# Side-chain changes in a minibinder against a GNAT acetyltransferase

The target was a GNAT family N-acetyltransferase from Actinomycetota.

Target sequence: MTVVLRPLTVDDGPDVLALNEEVVHKLAPMDAEAYRWWVEQADLAWAAEVDGAFAGFVLVLGPGHAYDSDNYRWFSERYRDFWYLDRVAVAASARRTGVGAAIYDALEAKATADGRPILLEVNIEPPNDASLAFHRARGFTEVGRLAHDGGAKVVSLQAWAPLGAQPRS

Starting binder: NNVSAVYDDVKDPLEVGRAILDIHKERGKDVRAFLIALYEFLDESGYEEDKDEIAEKLIKEWKQ

Predicted structure:
Amino acid sequence: MTVVLRPLTVDDGPDVLALNEEVVHKLAPMDAEAYRWWVEQADLAWAAEVDGAFAGFVLVLGPGHAYDSDNYRWFSERYRDFWYLDRVAVAASARRTGVGAAIYDALEAKATADGRPILLEVNIEPPNDASLAFHRARGFTEVGRLAHDGGAKVVSLQAWAPLGAQPRS
Amino acid sequence: NNVSAVYDDVKDPLEVGRAILDIHKERGKDVRAFLIALYEFLDESGYEEDKDEIAEKLIKEWKQ
């Protein structure tokens, strides 16, 4: 089986929305209007395919976007250059095909080439221990925490930094 | 606010399982909470057939 990454298009909308809904307990909701915004605004937006079939996606923003997220804002205040990974999803039918590894390998290679850290957040309340463990194993480290919704939701803010990448002083 | 989620094939499920173990010990969670999280990870990552063997190894590590 071969994993192929390619740019997302508006025509991928039904597949992306369906997969996002399949994992909505771990990702923020997304409707068709939001998906069109991502296709237009994202600095990186990839579909992952396995043997020509849609198997996953990833959405990434660089700095400077008017994206209404406290987490994105927290990173923007502290990093001049970065790749903010907003979400990544892999279809259940594509488990153990290497899609997640392929996405992260490609992002880490691009981050290294660009001299930019990869930044993201993972819930610690309510807990998402599988995601925390996965990112720890890939070499991500916690650089902060944010409480949302009066403390009902807490995220661990995580960074994967190539050599030479620095937060703002 | 958006969060990351990953349902993917991992290179070494024992490595990720040990990270789950470490996280739970750091937070003062008990072994039951650890096992619930471990089995969720193994199911979501496609290690259904191997999960009991992986869990047995990690239960031994939890007790150390």
């Amino acid at each position: 089986m071969t994993v192929v990454l390619r740019p997302l298009t508006v025509d991928d909308g039904p597949d992306v929305l369906a997969l996002n809904e399949e994992v909505v307990h771990k990702l923020a909701p997304m409707d068709a209007e939001a998906y069109r915004w991502w296709v237009e605004q994202a600095d990186l937006a990839w579909a992952a395919e396995v043997d020509g079939a849609f198997a996953g996606f990833v959405l990434v923003l660089g700095p400077g976007h008017a994206y209404d997220s406290d987490n994105y804002r927290w990173f923007s205040e502290r990093y001049r250059d970065f790749w903010y990974l907003d979400r990544v999803a892999v279809a259940a039918s594509a488990r153990r095909t290497g899609v997640g590894a392929a996405i992260y390998d490609a992002l880490e290679a691009k981050a290294t080439a660009d001299g930019r850290p990869i930044l993201l957040e993972v819930n610690i309340e309510p807990p998402n221990d599988a995601s925390l463990a996965f990112h720890r194993a890939r070499g991500f480290t916690e650089v902060g925490r944010l409480a949302h919704d009066g403390g009902a939701k807490v995220v661990s803010l995580q960074a994967w930094a190539p050599l030479g990448a620095q937060p703002r002083s | 606010n958006n969060v990351s989620a990953v349902y993917d094939d991992v290179k070494d499920p024992l490595e990720v399982g040990r990270a789950i173990l470490d996280i739970h010990k750091e937070r003062g969670k008990d072994v039951r909470a650890f096992l619930i999280a471990l089995y969720e990870f193994l199911d979501e990552s496609g290690y259904e057939e191997d999960k009991d063997e992986i869990a047995e190894k990690l239960i031994k590590e939890w007790k150390q």

All structures and binding outcomes here were computed, and none was measured experimentally.

## Target R96 and the binder's N-terminal loop

The first variant combined S45A in binder helix 2 with D50E in helix 3. The starting design had no reliable placement, so neither old residue had assignable contacts. With both changes in place, the binder was predicted to outbind the start, and it became the template, the best design so far and the basis for further changes. A45 grazed target R95 and R96, while E50 formed a salt bridge with R96. Glutamate's longer reach may have helped, though neither change was tried alone.

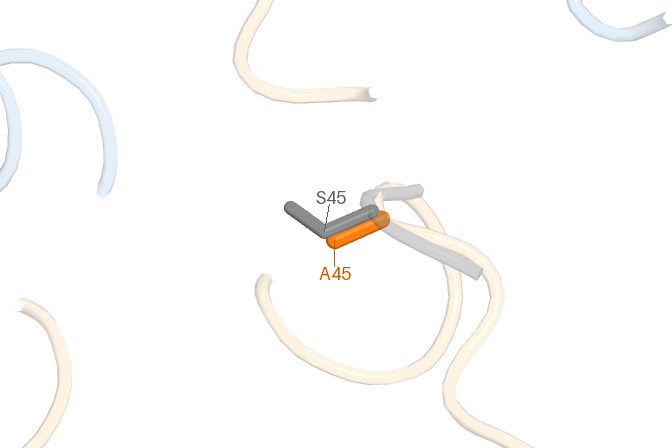
The S45A site has no target residue close enough to draw; close-ups show old side chains in gray, new ones in orange and target residues in blue. Throughout, dashed lines are the polar contacts of just the one model drawn; the text counts only contacts that most of the models share.

The next variant paired Y7F with E50W. Y7, in the binder's N-terminal loop, hydrogen-bonded to target K26 and lay against A130, S131 and F134; E50 bridged to R96. The variant matched the template in predicted binding and was not kept. F7 only skimmed target K26, and W50 skimmed R96, suggesting that neither polar interaction was essential.

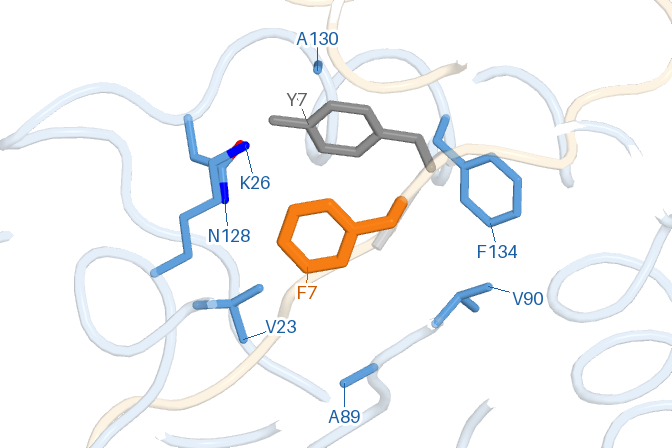
Y7F is shown with target K26, A130 and F134.

V3K and Y47D replaced a loop valine resting on target R87 and a helix 3 tyrosine resting on target R96. The pair seemed to hurt predicted binding. No dependable pose emerged, so contacts could not explain the loss.

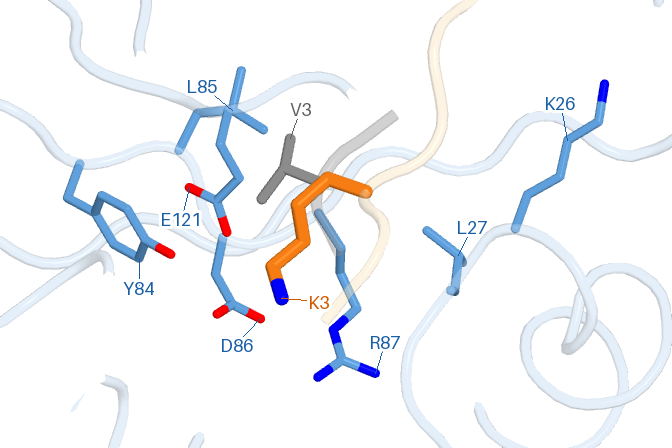
V3K is shown with target D86, R87 and E121.

K11N altered a loop lysine that lay against target A101. This change increased predicted affinity and entered the template. The shorter, neutral asparagine hardly reached A101, so new contacts did not account for the gain.

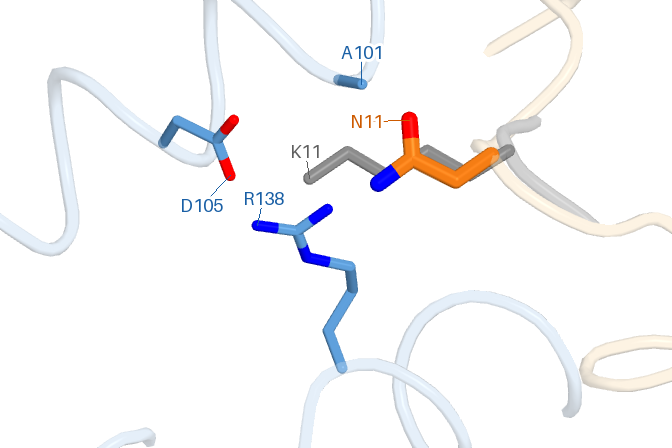
K11N is shown with target A101, D105 and R138.

Y7L came with D22Y in helix 1. In this template Y7 only brushed target K26, V90 and R95, and D22 brushed R136. Together the changes lowered predicted affinity and were dropped. L7 still grazed target V90, and Y22 grazed R136; such faint contacts left the cause unclear.

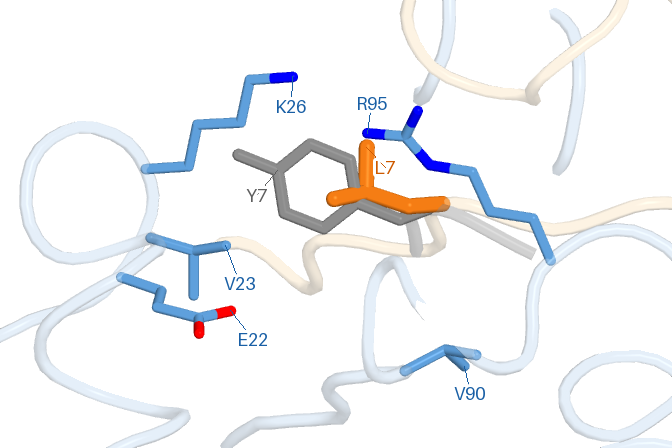
Y7L is shown with target K26, V90 and R95.

V3A was combined with I20L in helix 1. V3 now leaned on target N123, and I20 on A133. Computationally, this variant bound favorably compared with the template and replaced it. A3 made only glancing contact with target K26, L27, D86 and R87, while L20 covered D129 as well as A133. Leucine, which branches farther from the backbone, may have fitted this target helix better.

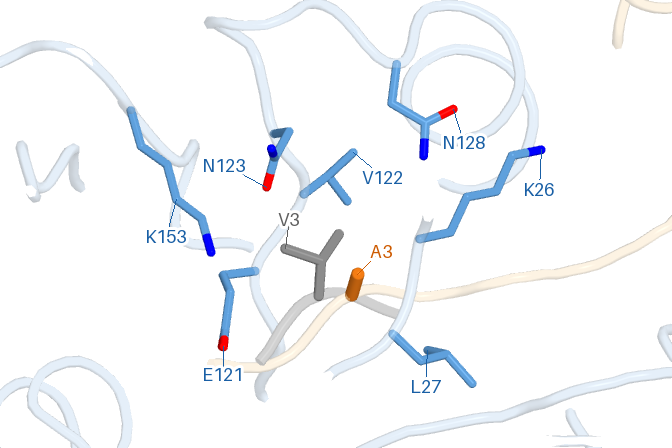
V3A is shown with target K26, L27 and N123.

Y47E exchanged the aromatic ring lying on target R96 for an acid. With it in place, the binder appeared in the prediction to fall far below the template. E47 made a salt bridge with R96 and binder V6 gained contact with target Y104, but binder E50 lost its own bridge to R96. The acids probably competed, and the new ion pair seemed a poor substitute for a ring against the arginine.

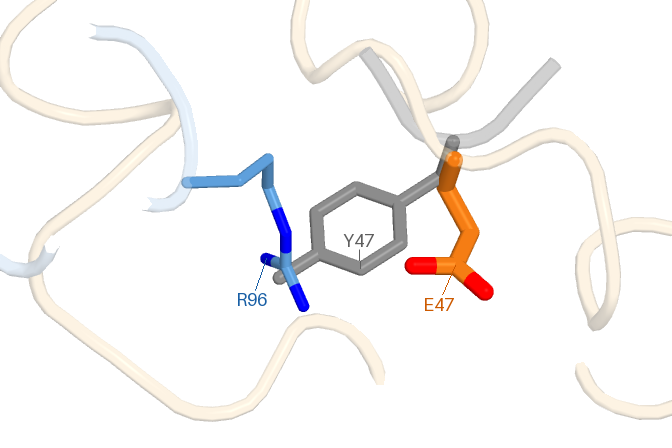
Y47E is shown with target R96.

A5S and E50K changed a loop alanine set against target K26 and the glutamate paired with target R96. This binder underperformed the template in modelled binding. S5 lightly touched target L27, V88, N128 and S131. K50 put a positive charge near R96, which paired with binder E49 instead. Since neutral tryptophan had been tolerated at position 50, repulsion was a plausible cause, though A5S may have contributed.

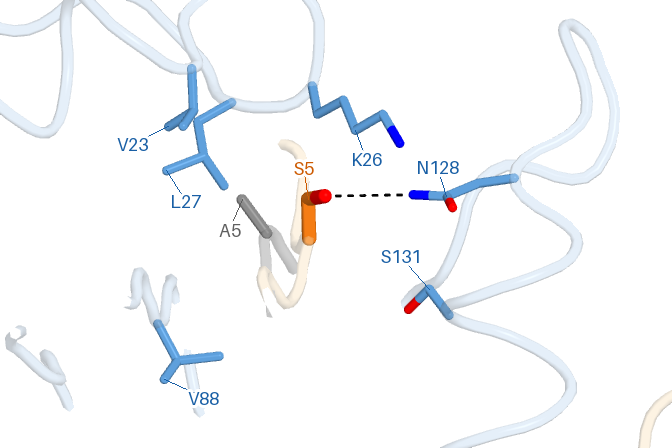
A5S is shown with target K26, L27 and V88.

## Target R136 and the binder's N-terminus

E26W and A45W placed tryptophans where a helix 1 glutamate had bridged to target R136 and a small alanine had grazed R95 and R96. The pair seemed to hurt predicted binding severely. W26 merely brushed target R145, and W45 settled against V90 and R95. Binder D22 took over the R136 bridge and D8 hydrogen-bonded to the target R96 backbone, but binder I23 lost contact with R136. The added contacts apparently did not offset this disturbance around R136 or the bulk at position 45.

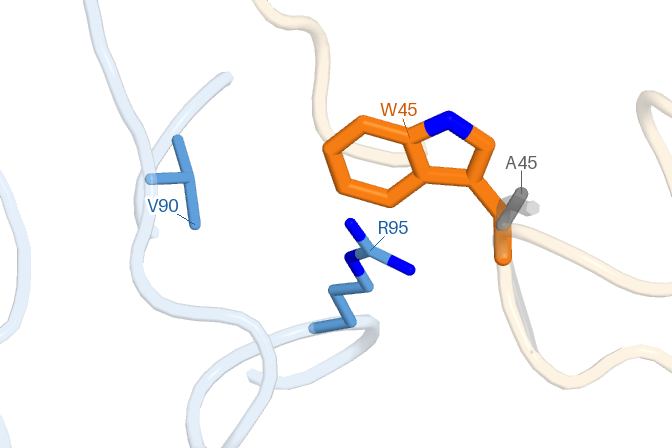
A45W is shown with target V90 and R95.

V16A and E26L both lay in helix 1, where V16 nestled against target A133 and F134, and E26 paired with R136. These changes sharply decreased predicted affinity. The binder could no longer be placed reliably, perhaps because it had given up hydrophobic bulk and a complementary charge at once.

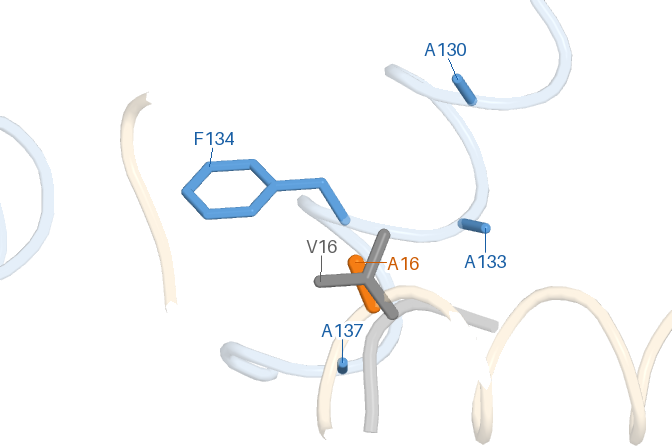
V16A is shown with target A133, F134 and A137.

A3V restored valine where alanine had skimmed target K26, L27, D86 and R87. It kept predicted affinity about the same, and the template retained alanine. V3 additionally brushed target L85, L120 and E121. This reversal implied that I20L had supplied the earlier paired gain.

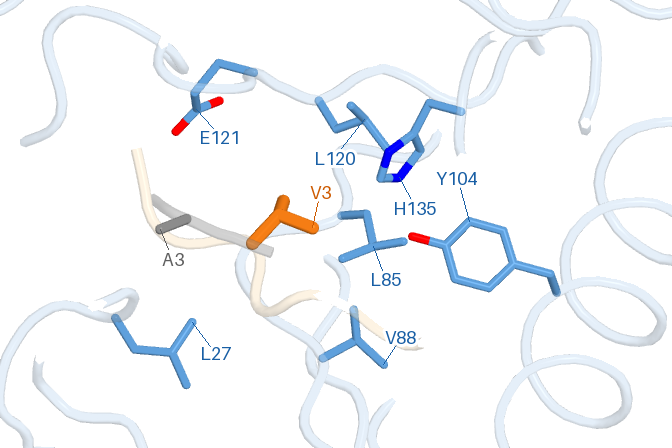
A3V is shown with target L27, L85 and E121.

N2S and D8K changed loop residues with slight contacts, N2 to target D86, R87, E121 and N123, and D8 to R96. Computationally, the variant bound favorably compared with the template and succeeded it. S2 still brushed target D86, R87 and E121, and K8 brushed R95. Elsewhere, binder V6 came to rest on target Y104, and binder E15 on A137, so the benefit may have come indirectly, through better seating.

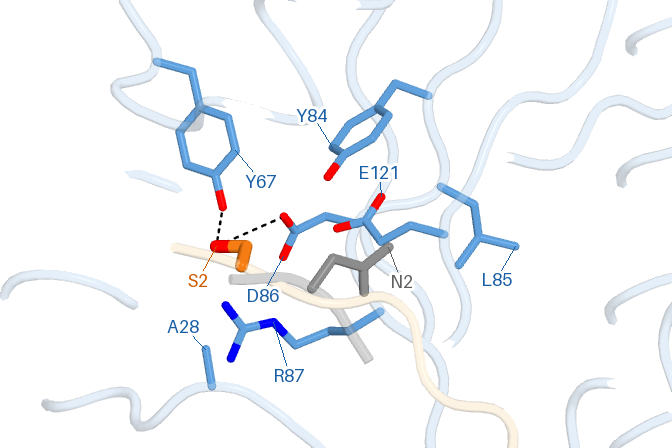
N2S is shown with target D86, R87 and E121.

D22E lengthened an acid that hardly reached target R136, while Y47W enlarged the ring on target R96. With both in place, the binder was predicted to match the template, which stayed unchanged. E22 formed a salt bridge with R136, to no evident net benefit. W47 lay against R96 as tyrosine had, consistent with a preference for an aromatic face there.

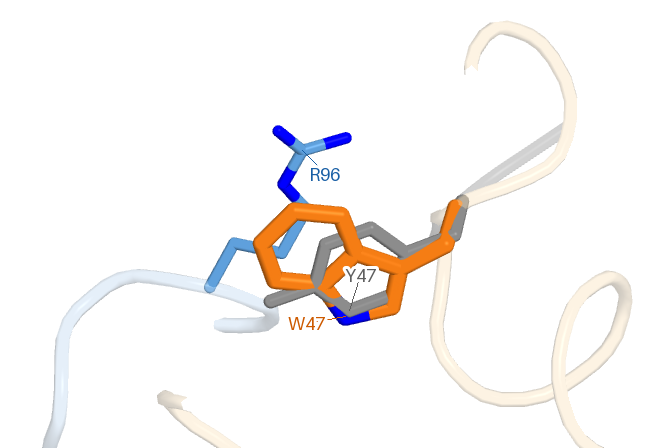
Y47W is shown with target R96.

## Binder helix 1 opposite target A133

A19W replaced a helix 1 alanine tucked against target A133 and R136. This binder greatly underperformed the template in predicted binding. W19 reached target A137 too, but binder V16 lost A133 and F134, and binder D9 lost its side-on contact with target R95. The large ring probably wedged the surfaces apart.

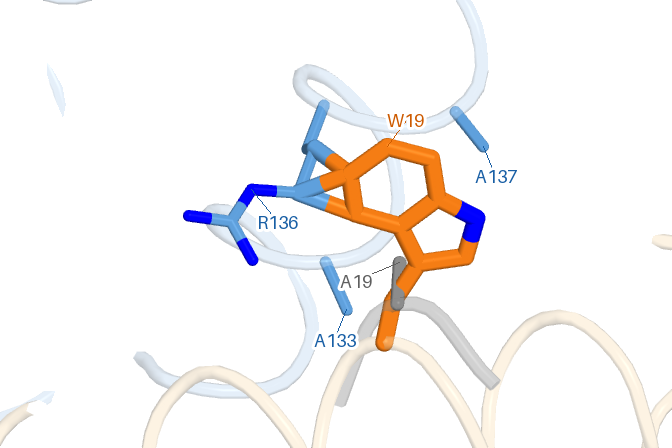
A19W is shown with target A133, R136 and A137.

A19L put leucine at the same site facing target A133 and R136, alongside E44L in helix 2, where E44 made a backbone hydrogen bond to target R95. The combination seemed to hurt predicted binding badly, leaving no trustworthy pose. Crowding at position 19 was plausible, but the effect of E44L could not be separated.

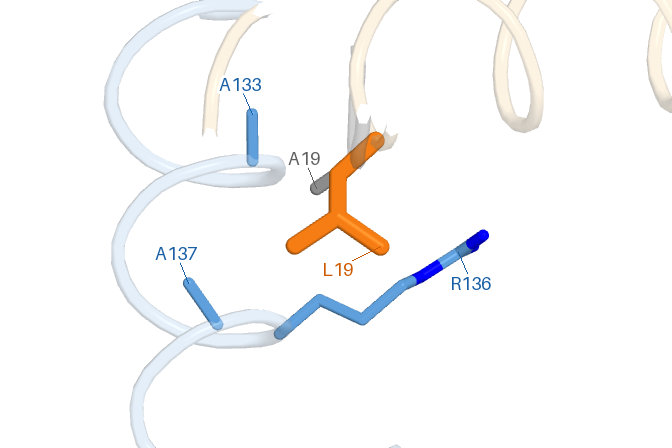
A19L is shown with target A133, R136 and A137.

A19I, again opposite target A133 and R136, was paired with D22E at the fringe of R136. The changes decreased predicted affinity. I19 extended to target A137, while E22 only grazed R136. Because D22E had been tolerated in an earlier pair, the bulkier isoleucine was the likelier cause.

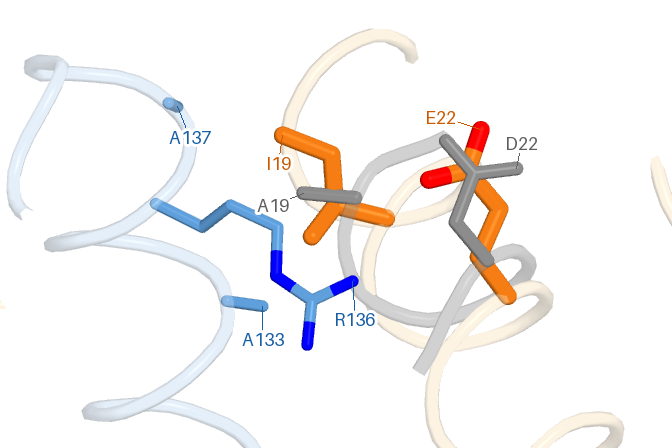
A19I and D22E are shown with target A133, R136 and A137.

## The target's R95–G100 segment

Y7F was combined with D9P. Y7 by now had no persistent target contact, whereas D9, in the same loop, lay against target R95 and G98 and hydrogen-bonded to the backbone from R96 through G100. The changes lowered predicted affinity steeply. The binder shifted, neither new residue held a contact, and binder V6 left target V88, Y104 and F134. In GNAT enzymes, such a glycine-rich loop typically cradles the pyrophosphate of coenzyme A. The D9 carboxylate probably served as a similar anionic anchor, which proline could not provide.

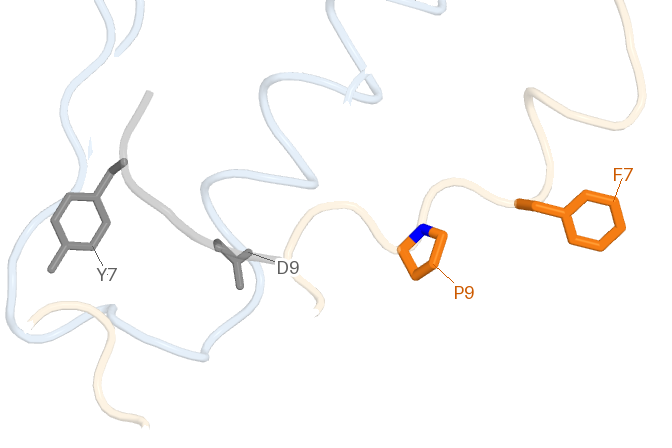
D9P and Y7F are shown with the old binder laid onto the new pose, and no target residue close enough to draw.

H24R and A45K changed a helix 1 histidine resting on target D129 and the alanine beside target R95 and R96. Computationally, the variant bound very unfavorably compared with the template, and its placement was uncertain. A lysine near those arginines may have been repelled or crowded, although H24R could have been responsible too.

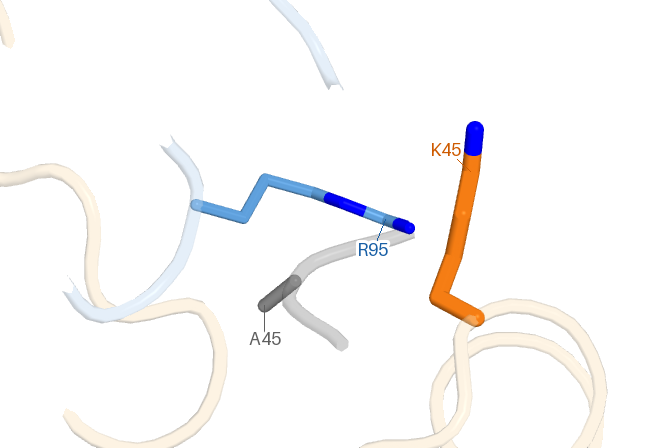
A45K is shown with target R95, the variant laid onto the earlier design's pose.

## The interface as a whole

The best design carried N2S, V3A, D8K, K11N, I20L, S45A and D50E. It was predicted to bind far better than the start, with a confidently modelled interface.

Final binder: NSASAVYKDVNDPLEVGRALLDIHKERGKDVRAFLIALYEFLDEAGYEEEKDEIAEKLIKEWKQ

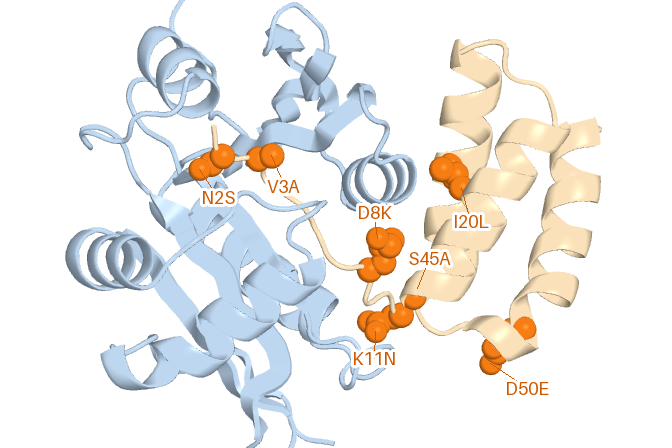
The final complex shows the target in pale blue, the binder in pale orange and side chains that differ from the start as orange spheres.

The predictions favored an aspartate at binder position 9, gripping the target's R96–G100 backbone. They also favored moderately sized hydrophobic residues: binder V6 against target V88, Y104 and F134, binder V10 and V16 against F134, and binder L20 and I23 around A133. Position 19 fared best as alanine.

Around this core, binder E26 paired with target R136, and binder R27 and H24 met target D129. Binder F41 lay on target A130, and binder D43, E44 and G46 made backbone hydrogen bonds with target R95 and R96. Target R96 was best served by an aromatic residue at binder position 47, with glutamate a suitable but seemingly replaceable partner at 50.

The clearest things to avoid were bulk at 19, an acid at 47 and loss of D9. On evidence from paired changes, the predictions also disfavored lysine at 45 or 50, tryptophan at 45, and removing E26 or shrinking V16.